# Side-chain swaps in a nanobody against a GIY-YIG domain protein

The target was a GIY-YIG domain-containing protein from Bacillota.

Target sequence: MRNTNSSLKWLHKKTNIFLDERIEDTNHPIRGIYGIFIKDENKKDKNERCVYVGRSKSIYGRMFESNKGHVAMMREKKHFIPELNEASDDENIKVFIKILEEVRLEFDNYYKDMQRLASAEIYYINKYQSINQCLNQVPEGTNTTKEDWESMKYKNYNQ

Starting nanobody, numbered sequentially along the chain: QVQLQESGGGLVQAGGSLRLSCAASGSTIIAYKMGWYRQAPGKEREFVAAINKYGYTKYRDSVKGRFTISRDNAKNTVYLQMNSLKPEDTAVYYCAAHFLPSGDDYEYWGQGTQVTVSS

Predicted complex (target, then binder):
């Protein structure tokens, strides 16, 4: 069995990791752009800052997928952003996982609609890099396949 | 939108107890993560205790076993029971609420209540 439920249960026990509640609703998966933000109250500069931007066909899946999901990696202290691992054990490091933009399927063409998702991700990466956040960020490498996109297009209609 | 008002502070002898209350108005706190922080003069505000919407708690190491955070969602109130008080617990205590709905980040603070522990 995948450990997605274990990471969600782990997250529910945390008092310093905040998740947009729409992400938890597996009956209404959110396709779009997400951001991970940190407010480290141990530091003199306590301002919230963006540490990661990503895209996904399902933000829930991107957070909770076993071994590779952001929350799964935080739980195991194997995240590639060290401050997210530190937040696992330190209440003074607050983490906010936000939906930056929902990007619903809109075009009847796989390449155009996937370009919408990729373009939105690039926009938010550039936005935060322009204020010295998310430095060294590159777009995520995983994309929805054309086959998966075709199957999702008709399921998302009017839902 | 959420207004927080602390009460229950005061002067107490070392070894004594106090119960702080944080009454919320303007919105229910049922979906909020709630916390207590404190600040002594000339020092930075520091974390004391937190309780999330599922009832899980976390404490600063120096107060574990002495302080207990709890919530009563029906009364829209959060409590901090403080036992075995020490002079180093002297500070202004603040209630805080955090909620992250639909991509917005809401952080609300009370105005604080003074706790003074004398020898």
């Amino acid at each position: 069995m995948r450990n997605t439920n274990s990471s969600l249960k782990w997250l529910h026990k945390k008092t310093n990791i905040f998740l947009d509640e729409r992400i938890e609703d597996t009956n209404h998966p959110i396709r779009g752009i997400y951001g991970i933000f940190i407010k480290d109250e141990n530091k003199k500069d306590k301002n919230e800052r963006c540490v990661y931007v990503g895209r996904s066909k399902s933000i829930y899946g991107r957070m909770f997928e076993s071994n590779k999901g952001h929350v799964a990696m935080m739980r195991e202290k194997k995240h590639f952003i060290p401050e997210l691992n530190e937040a696992s054990d330190d209440e003074n490091i607050k983490v906010f996982i936000k939906i930056l933009e929902e990007v619903r399927l809109e075009f009847d063409n796989y390449y155009k609609d996937m370009q919408r998702l990729a373009s939105a991700e690039i926009y938010y990466i550039n936005k935060y890099q322009s204020i010295n956040q998310c430095l060294n960020q590159v777009p995520e490498g995983t994309n929805t396949t054309k086959e998966d996109w075709e199957s999702m297009k008709y399921k998302n209609y009017n839902q | 939108q959420v207004q927080l008002q602390e009460s229950g502070g005061g002067l107490v002898q070392a070894g004594g107890s106090l119960r702080l209350s944080c009454a919320a108005s303007g919105s229910t706190i049922i979906a909020y993560k709630m916390g207590w922080y404190r600040q002594a003069p000339g020092k930075e505000r520091e974390f004391v205790a937190a309780i999330n919407k599922y009832g899980y708690t976390k404490y600063r190491d120096s107060v574990k076993g002495r302080f207990t955070i709890s919530r009563d969602n029906a009364k829209n109130t959060v409590y901090l029971q403080m036992n075995s008080l020490k002079p180093e617990d002297t500070a202004v205590y603040y209630c805080a609420a955090h909620f992250l709905p639909s991509g917005d980040d809401y952080e609300y603070w009370g105005q604080g209540t003074q706790v003074t522990v004398s020898s």

Every structure and binding effect described here was predicted by computer, and none was measured in a lab.

## Round 1: P101L

The nanobody's P101, in the CDR3 loop, only grazed the target's D20. Swapping it for leucine was predicted to weaken binding sharply, so the starting sequence remained the working design.

The variant could not be placed reliably on the target. Proline restricts the backbone, and losing it may have changed the loop's shape, but its faint contact did not explain the result.

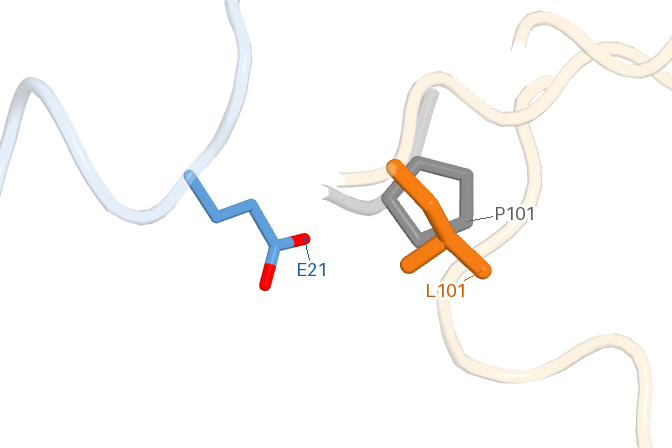
P101L near target E21, with the old side chain in gray, the new one in orange and the target in blue. These views use one predicted model apiece and draw its polar contacts as dashes; only those that persist from model to model count as bonds in the text.

## Round 2: N52Y+L100Y

In CDR2, N52 hydrogen-bonded to the backbone of target H12 and K14 and rested against T15. In CDR3, L100 nestled among target F18, L19, F96 and K98. Turning both into tyrosine was predicted to weaken binding greatly, and the pair was dropped.

No dependable model of the complex emerged. A large ring might fit poorly at either site, though the two effects could not be separated.

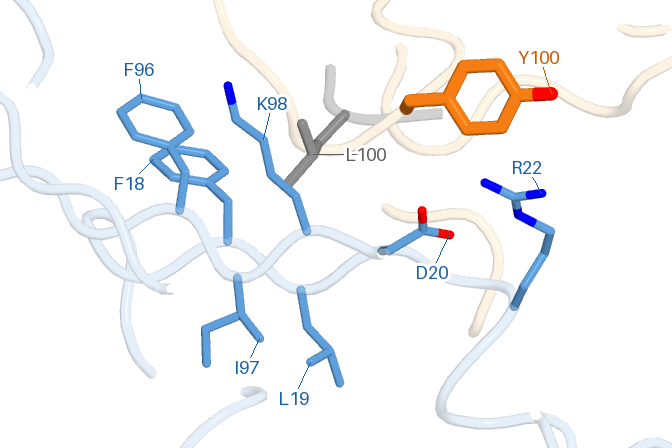
L100Y among target residues including F18, L19, F96 and K98.

## Round 3: F99R+P101L

The nanobody's F99 and P101, both in CDR3, made only glancing contact with target E21 and D20, respectively. Arginine at 99 with leucine at 101 was predicted to strengthen binding by a wide margin, and this variant became the working design.

R99 formed a salt bridge with target E21, which L101 just brushed. Elsewhere, the nanobody's K33 gained a salt bridge to target E91 and stopped leaning on T15. This variant differed from that of round 1 only by F99R, which points to the arginine as the source of the gain, probably because it gave an acidic residue a positive partner. Whether leucine helped alongside it remained unknown.

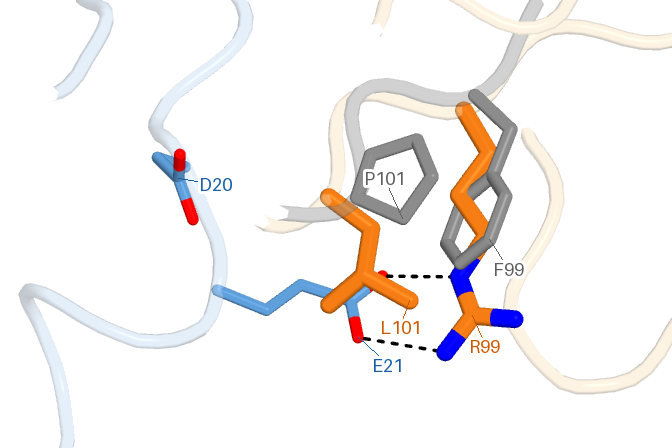
F99R+P101L beside target D20 and E21.

## Round 4: H98I

Isoleucine replaced H98, a CDR3 residue lying against the rings of target F18 and F96. The swap was predicted to weaken binding severely and was not kept.

The new contacts were too uncertain to describe. Histidine is flat and can hydrogen-bond, whereas isoleucine is branched and nonpolar, so hydrophobicity alone may not be enough beside these aromatic residues.

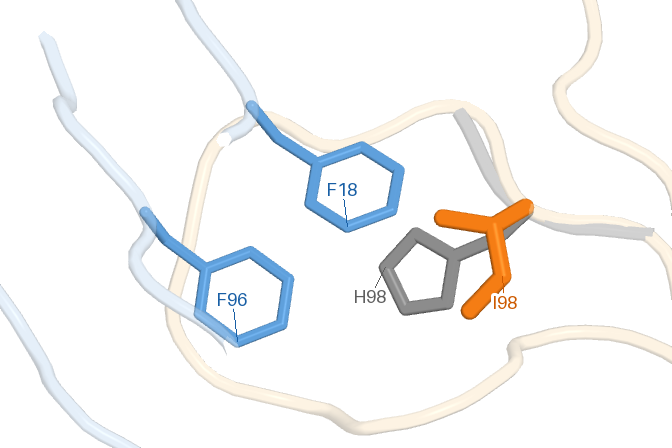
H98I laid onto the working design's pose, with target F18 and F96.

## Round 5: N52H+L101F

This round put histidine in place of the nanobody's N52, which held the target backbone at H12 and K14, and phenylalanine in place of its L101, which skimmed target E21. Together they were predicted to weaken binding substantially, leaving the working design unchanged.

The variant found no convincing position on the target. Histidine may be unable to reproduce asparagine's hydrogen-bond geometry, but the added bulk at 101 could also have mattered.

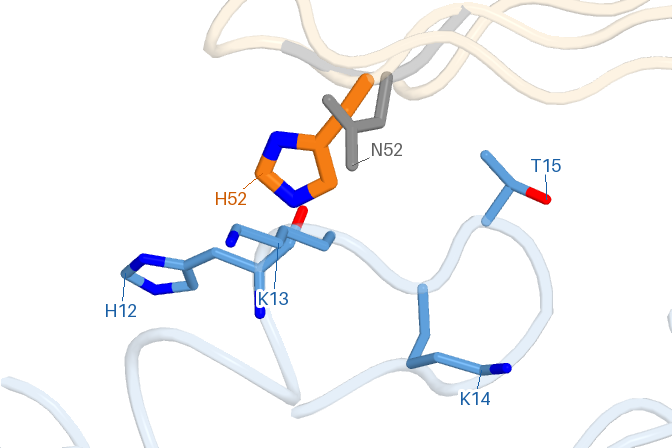
N52H beside target H12, K13, K14 and T15.

## Round 6: L100R

The nanobody's L100 was surrounded by target F18, L19, D20, F96 and K98, mostly strand residues. An arginine here was predicted to weaken binding dramatically, so leucine stayed.

Without a trustworthy bound structure, the reason can only be inferred. Much of this patch is nonpolar, and burying a charge against it would be costly even with an aspartate nearby.

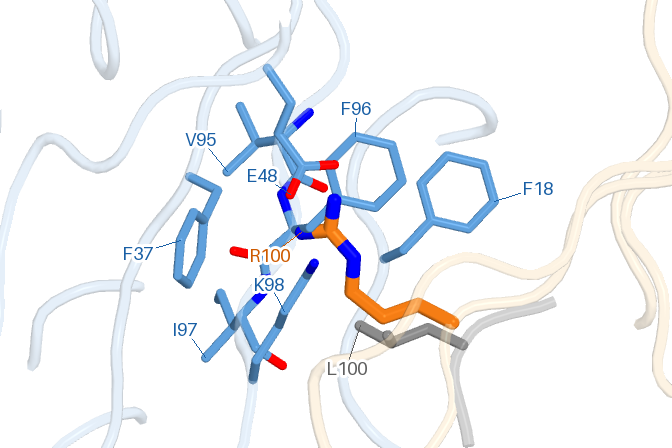
L100R overlaid on the working design's pose, with target residues including F18, E48, F96 and K98.

## Round 7: A50Y+Y54V

Two CDR2 residues changed: A50, which touched target T15, became tyrosine, and Y54, which lay against target H12 and hydrogen-bonded to it, became valine. The combination was predicted to weaken binding heavily and was set aside.

How this variant would sit was unclear. Tyrosine may have crowded the space around target T15, valine may have been too short to cover H12, or both.

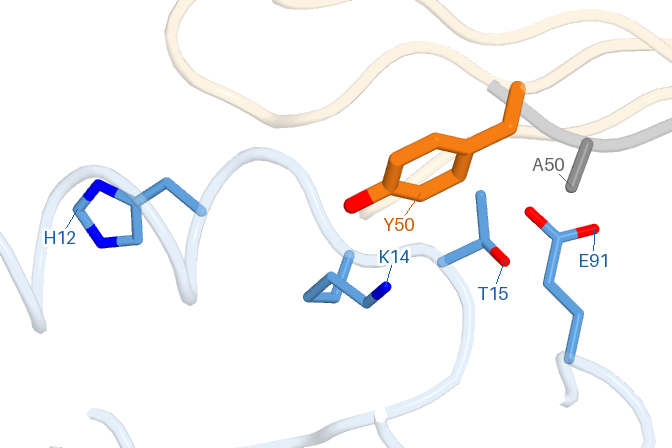
A50Y with target H12, K14, T15 and E91.

## Round 8: S102E

S102 in CDR3 was in marginal contact with target D20. Glutamate in its place was predicted to weaken binding, and the working design kept its serine.

E102 still only grazed target D20. The nanobody's Y54 picked up a hydrogen bond to target E24, while its framework residue E44 lost a salt bridge to target K46. That loss may have contributed, as may bringing a negative charge close to an aspartate.

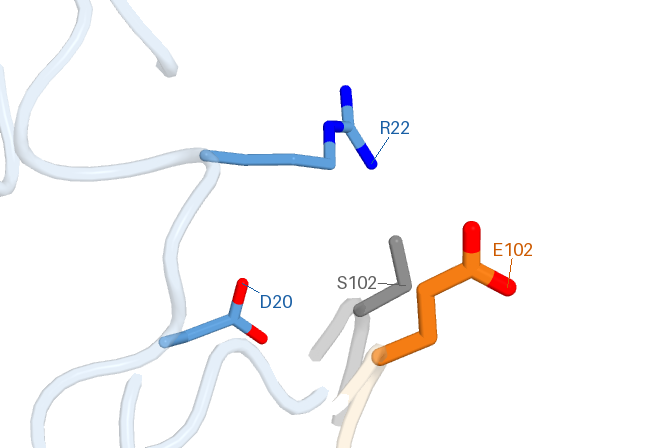
S102E near target D20 and R22.

## Round 9: K53D

In the working design, K53 of CDR2 formed a salt bridge with target E21. Reversing its charge with aspartate was predicted to weaken binding steeply, so lysine was retained.

The modelled complex was unreliable, but the chemistry suggests a simple reading. The swap removed an attraction to target E21 and put a like charge in its place.

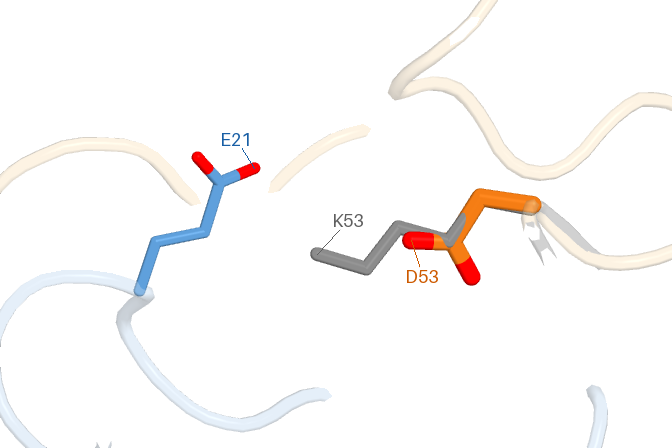
K53D superimposed on the working design's pose, with target E21.

## Round 10: Y54T

The nanobody's Y54, with its ring against target H12 and a hydrogen bond to the same residue, was changed to threonine. This was predicted to weaken binding by a large amount and was not carried forward.

T54 hydrogen-bonded to the backbone of target H12, but the close packing was gone. The nanobody's K33 also rearranged, losing its salt bridge to target E91 and trading a backbone hydrogen bond at T15 for bonds at K14 and I17. A hydroxyl on a short side chain apparently could not stand in for the whole tyrosine.

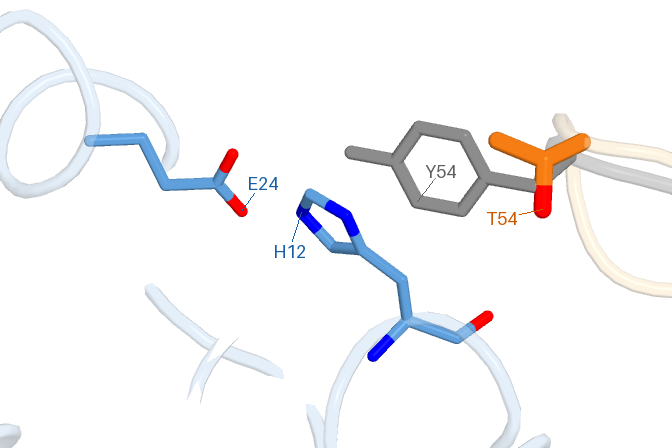
Y54T with target H12 and E24.

## Round 11: A31Y+L100F

A31 in CDR1, which scarcely reached target E21, became tyrosine. The nanobody's L100, seated on the patch around target F18 and F96, became phenylalanine. The two swaps were predicted to weaken binding greatly, and neither was adopted.

Y31 made no lasting contact with the target, and F100 touched the same residues as leucine had. The nanobody's D105 even lost an unfavorable approach to target E48. These contacts did not explain the decline.

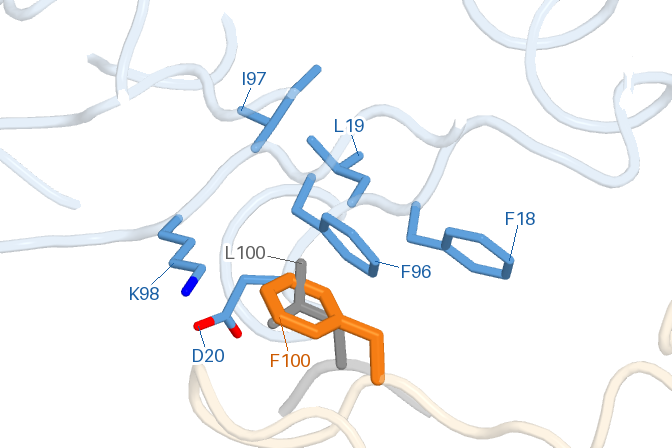
L100F among target F18, L19, D20, F96, I97 and K98.

## Round 12: K53H+G103A

Histidine replaced the nanobody's K53, the salt-bridge partner of target E21, and alanine replaced G103 in CDR3, whose backbone hydrogen-bonded to target D20. This pairing was predicted to weaken binding severely, so the working design stood.

No clear binding arrangement was found. Histidine is shorter than lysine and mostly uncharged at neutral pH, so a lost salt bridge is plausible, although alanine's share was not isolated.

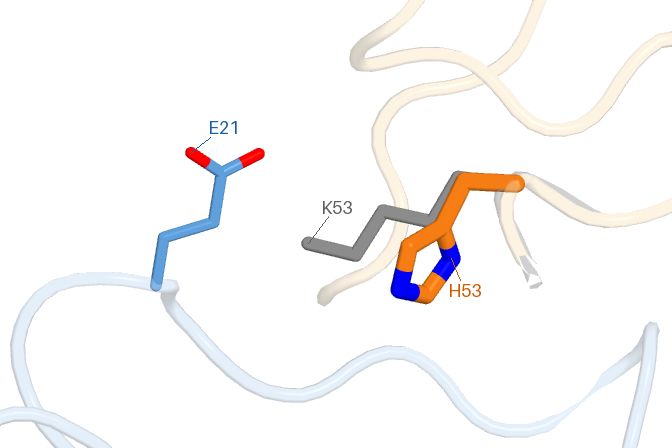
K53H laid onto the working design's pose beside target E21.

## Round 13: K33T

K33 in CDR1 hydrogen-bonded to the backbone of target T15, lay along F18 and formed a salt bridge with E91, while sitting near the like charge of target K94. Shortening it to threonine was predicted to weaken binding sharply, and the swap was discarded.

The variant's placement was uncertain. Threonine has no charge and probably lacked the reach to span those partners.

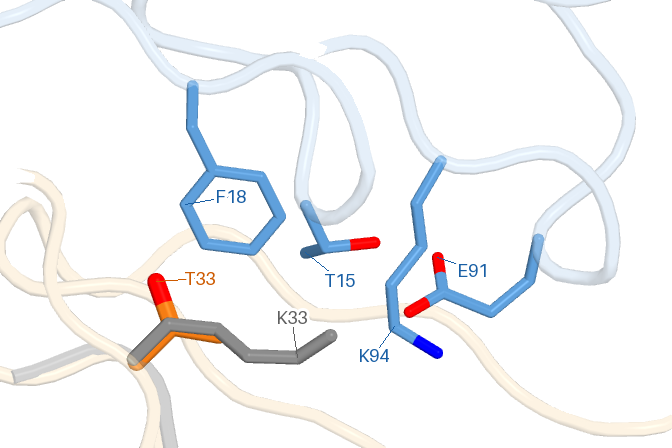
K33T overlaid on the working design's pose, with target T15, F18, E91 and K94.

## Round 14: K33F+S102R

Here the nanobody's K33, which linked target T15, F18 and E91, became phenylalanine, and its S102, at the edge of target D20, became arginine. Binding was predicted to weaken a great deal, and both original residues stayed.

No contacts could be assigned with confidence. Phenylalanine offers a nonpolar surface but cannot make lysine's salt bridge or side-chain hydrogen bond. That reading fits round 13, though arginine at 102 may have carried its own cost.

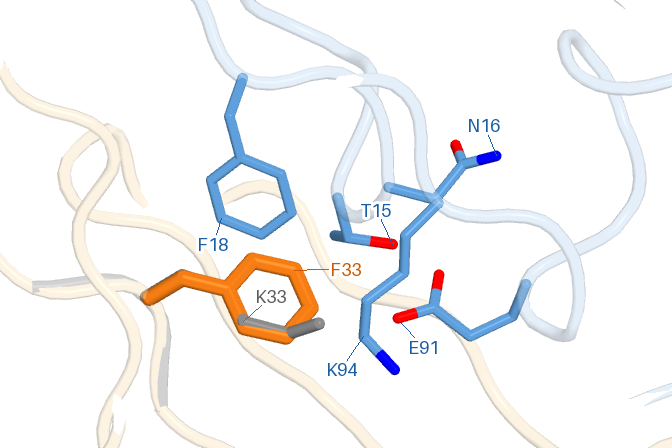
K33F superimposed on the working design's pose, with target T15, N16, F18, E91 and K94.

## Round 15: A50Q+N52Y

The nanobody's A50 and N52 both rested on target T15, with N52 also bonding to the neighboring target backbone. Glutamine at 50 and tyrosine at 52 were predicted to weaken binding drastically, and the working design did not change.

The prediction gave no settled complex. Both swaps added bulk where CDR2 approached the target closely, so crowding by either one is a reasonable guess.

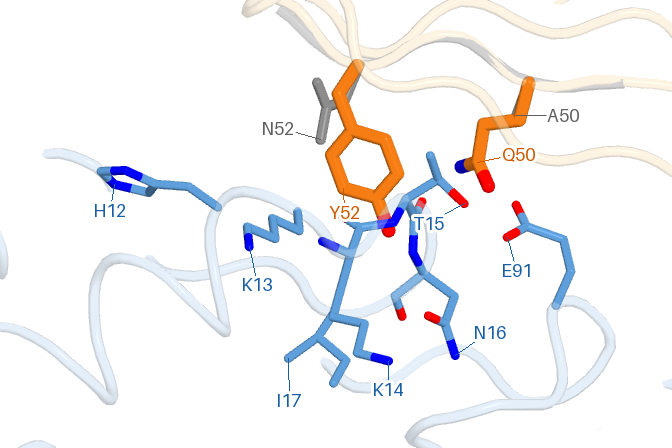
A50Q+N52Y laid onto the working design's pose, with target H12 through I17 and E91.

## Round 16: A50E

The nanobody's A50, whose methyl group met target T15, was changed on its own to glutamate. The single swap was predicted to weaken binding substantially, so alanine remained.

Again, the bound geometry was in doubt. Every variant with a larger residue here had fared poorly, suggesting limited room, and glutamate might also have been repelled by target E91.

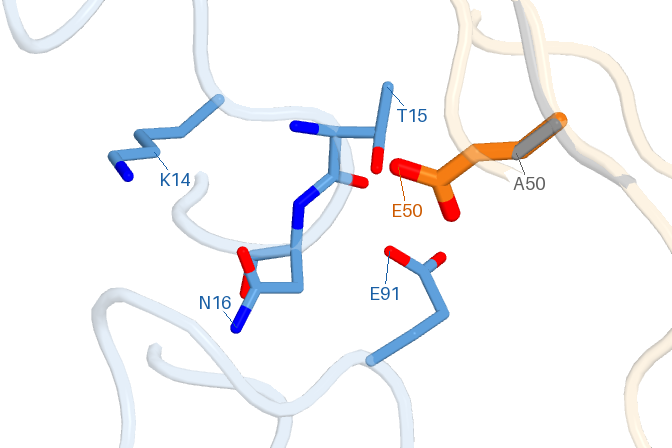
A50E overlaid on the working design's pose, with target K14, T15, N16 and E91.

## Round 17: R99Y

Tyrosine replaced R99, the CDR3 residue in a salt bridge with target E21. The change was predicted to weaken binding greatly, and arginine kept its place.

There was no reliable structure to inspect. Still, both phenylalanine and tyrosine had now fallen well short of arginine, supporting the idea that this position benefits from a positive charge.

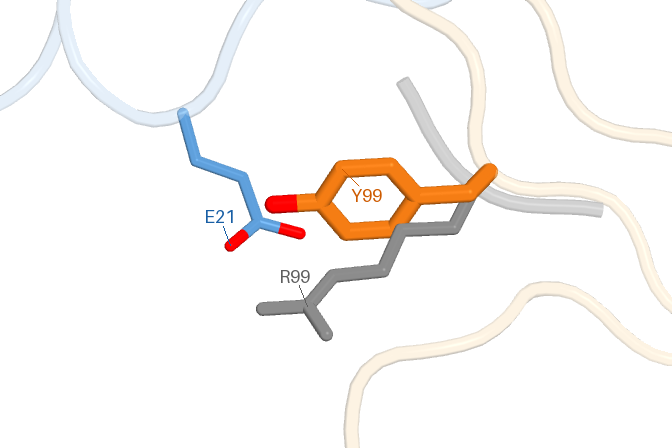
R99Y superimposed on the working design's pose near target E21.

## Round 18: G103Q

The nanobody's G103 met the target through a backbone hydrogen bond to D20. Glutamine here was predicted to strengthen binding, and the swap joined the working design.

The backbone of Q103 hydrogen-bonded to target K98 instead. Its side chain bonded to the backbone of target I99 and L100 and lay against that same leucine. Meanwhile, the nanobody's Y54 gained a hydrogen bond to target E24, and the nanobody's own L100 lost touch with target D20. The gain likely came from glutamine's amide reaching a target strand and pairing with its backbone.

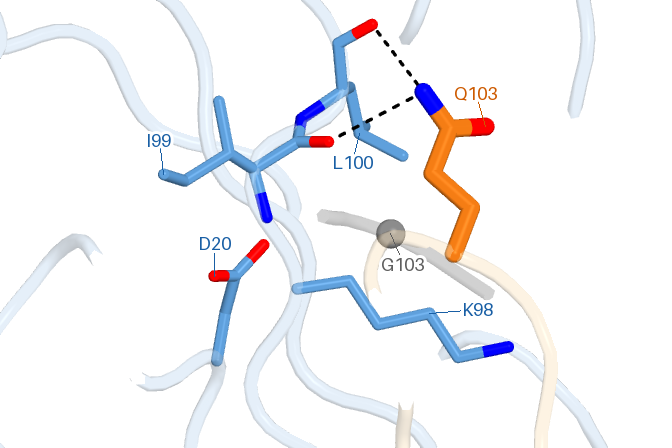
G103Q with target D20, K98, I99 and L100.

## The final design: F99R+P101L+G103Q

The best design in the series carried F99R+P101L+G103Q, all in CDR3. Together these swaps were predicted to strengthen binding greatly over the start, and the interface was modelled with confidence.

Final sequence: QVQLQESGGGLVQAGGSLRLSCAASGSTIIAYKMGWYRQAPGKEREFVAAINKYGYTKYRDSVKGRFTISRDNAKNTVYLQMNSLKPEDTAVYYCAAHRLLSQDDYEYWGQGTQVTVSS

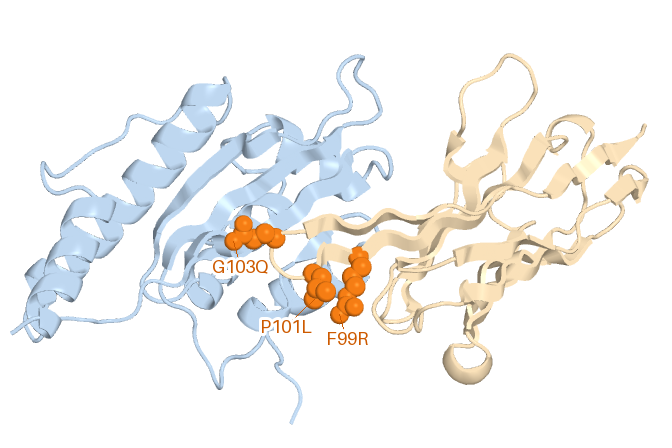
The whole final complex, with the target in pale blue, the nanobody in pale orange and the side chains changed by F99R+P101L+G103Q as orange spheres.

## What this target wants from a binder

The predictions favored long, positive side chains facing the target's glutamates: binder K53 and R99 at target E21, and binder K33 at target E91. Every variant lacking one of these charges fared far worse than the working design that had them all.

Along the target's H12 to T15 stretch, they favored a close-fitting CDR2, with a small alanine at 50, an asparagine at 52 to bond to the backbone, and a tyrosine at 54 to cover target H12. On the strands around target F18 and F96, they favored a flat histidine at binder position 98 and a leucine at 100. Glutamine at binder position 103 extended the interface to the backbone of target I99 and L100.

On the binder, the predictions argued against acidic residues at 50, 53 and 102, threonine at 33 or 54, isoleucine at 98, an aromatic ring at 99 and arginine at 100. Rings at 50, 52 and 100 also looked unpromising, although they were tested only alongside other swaps.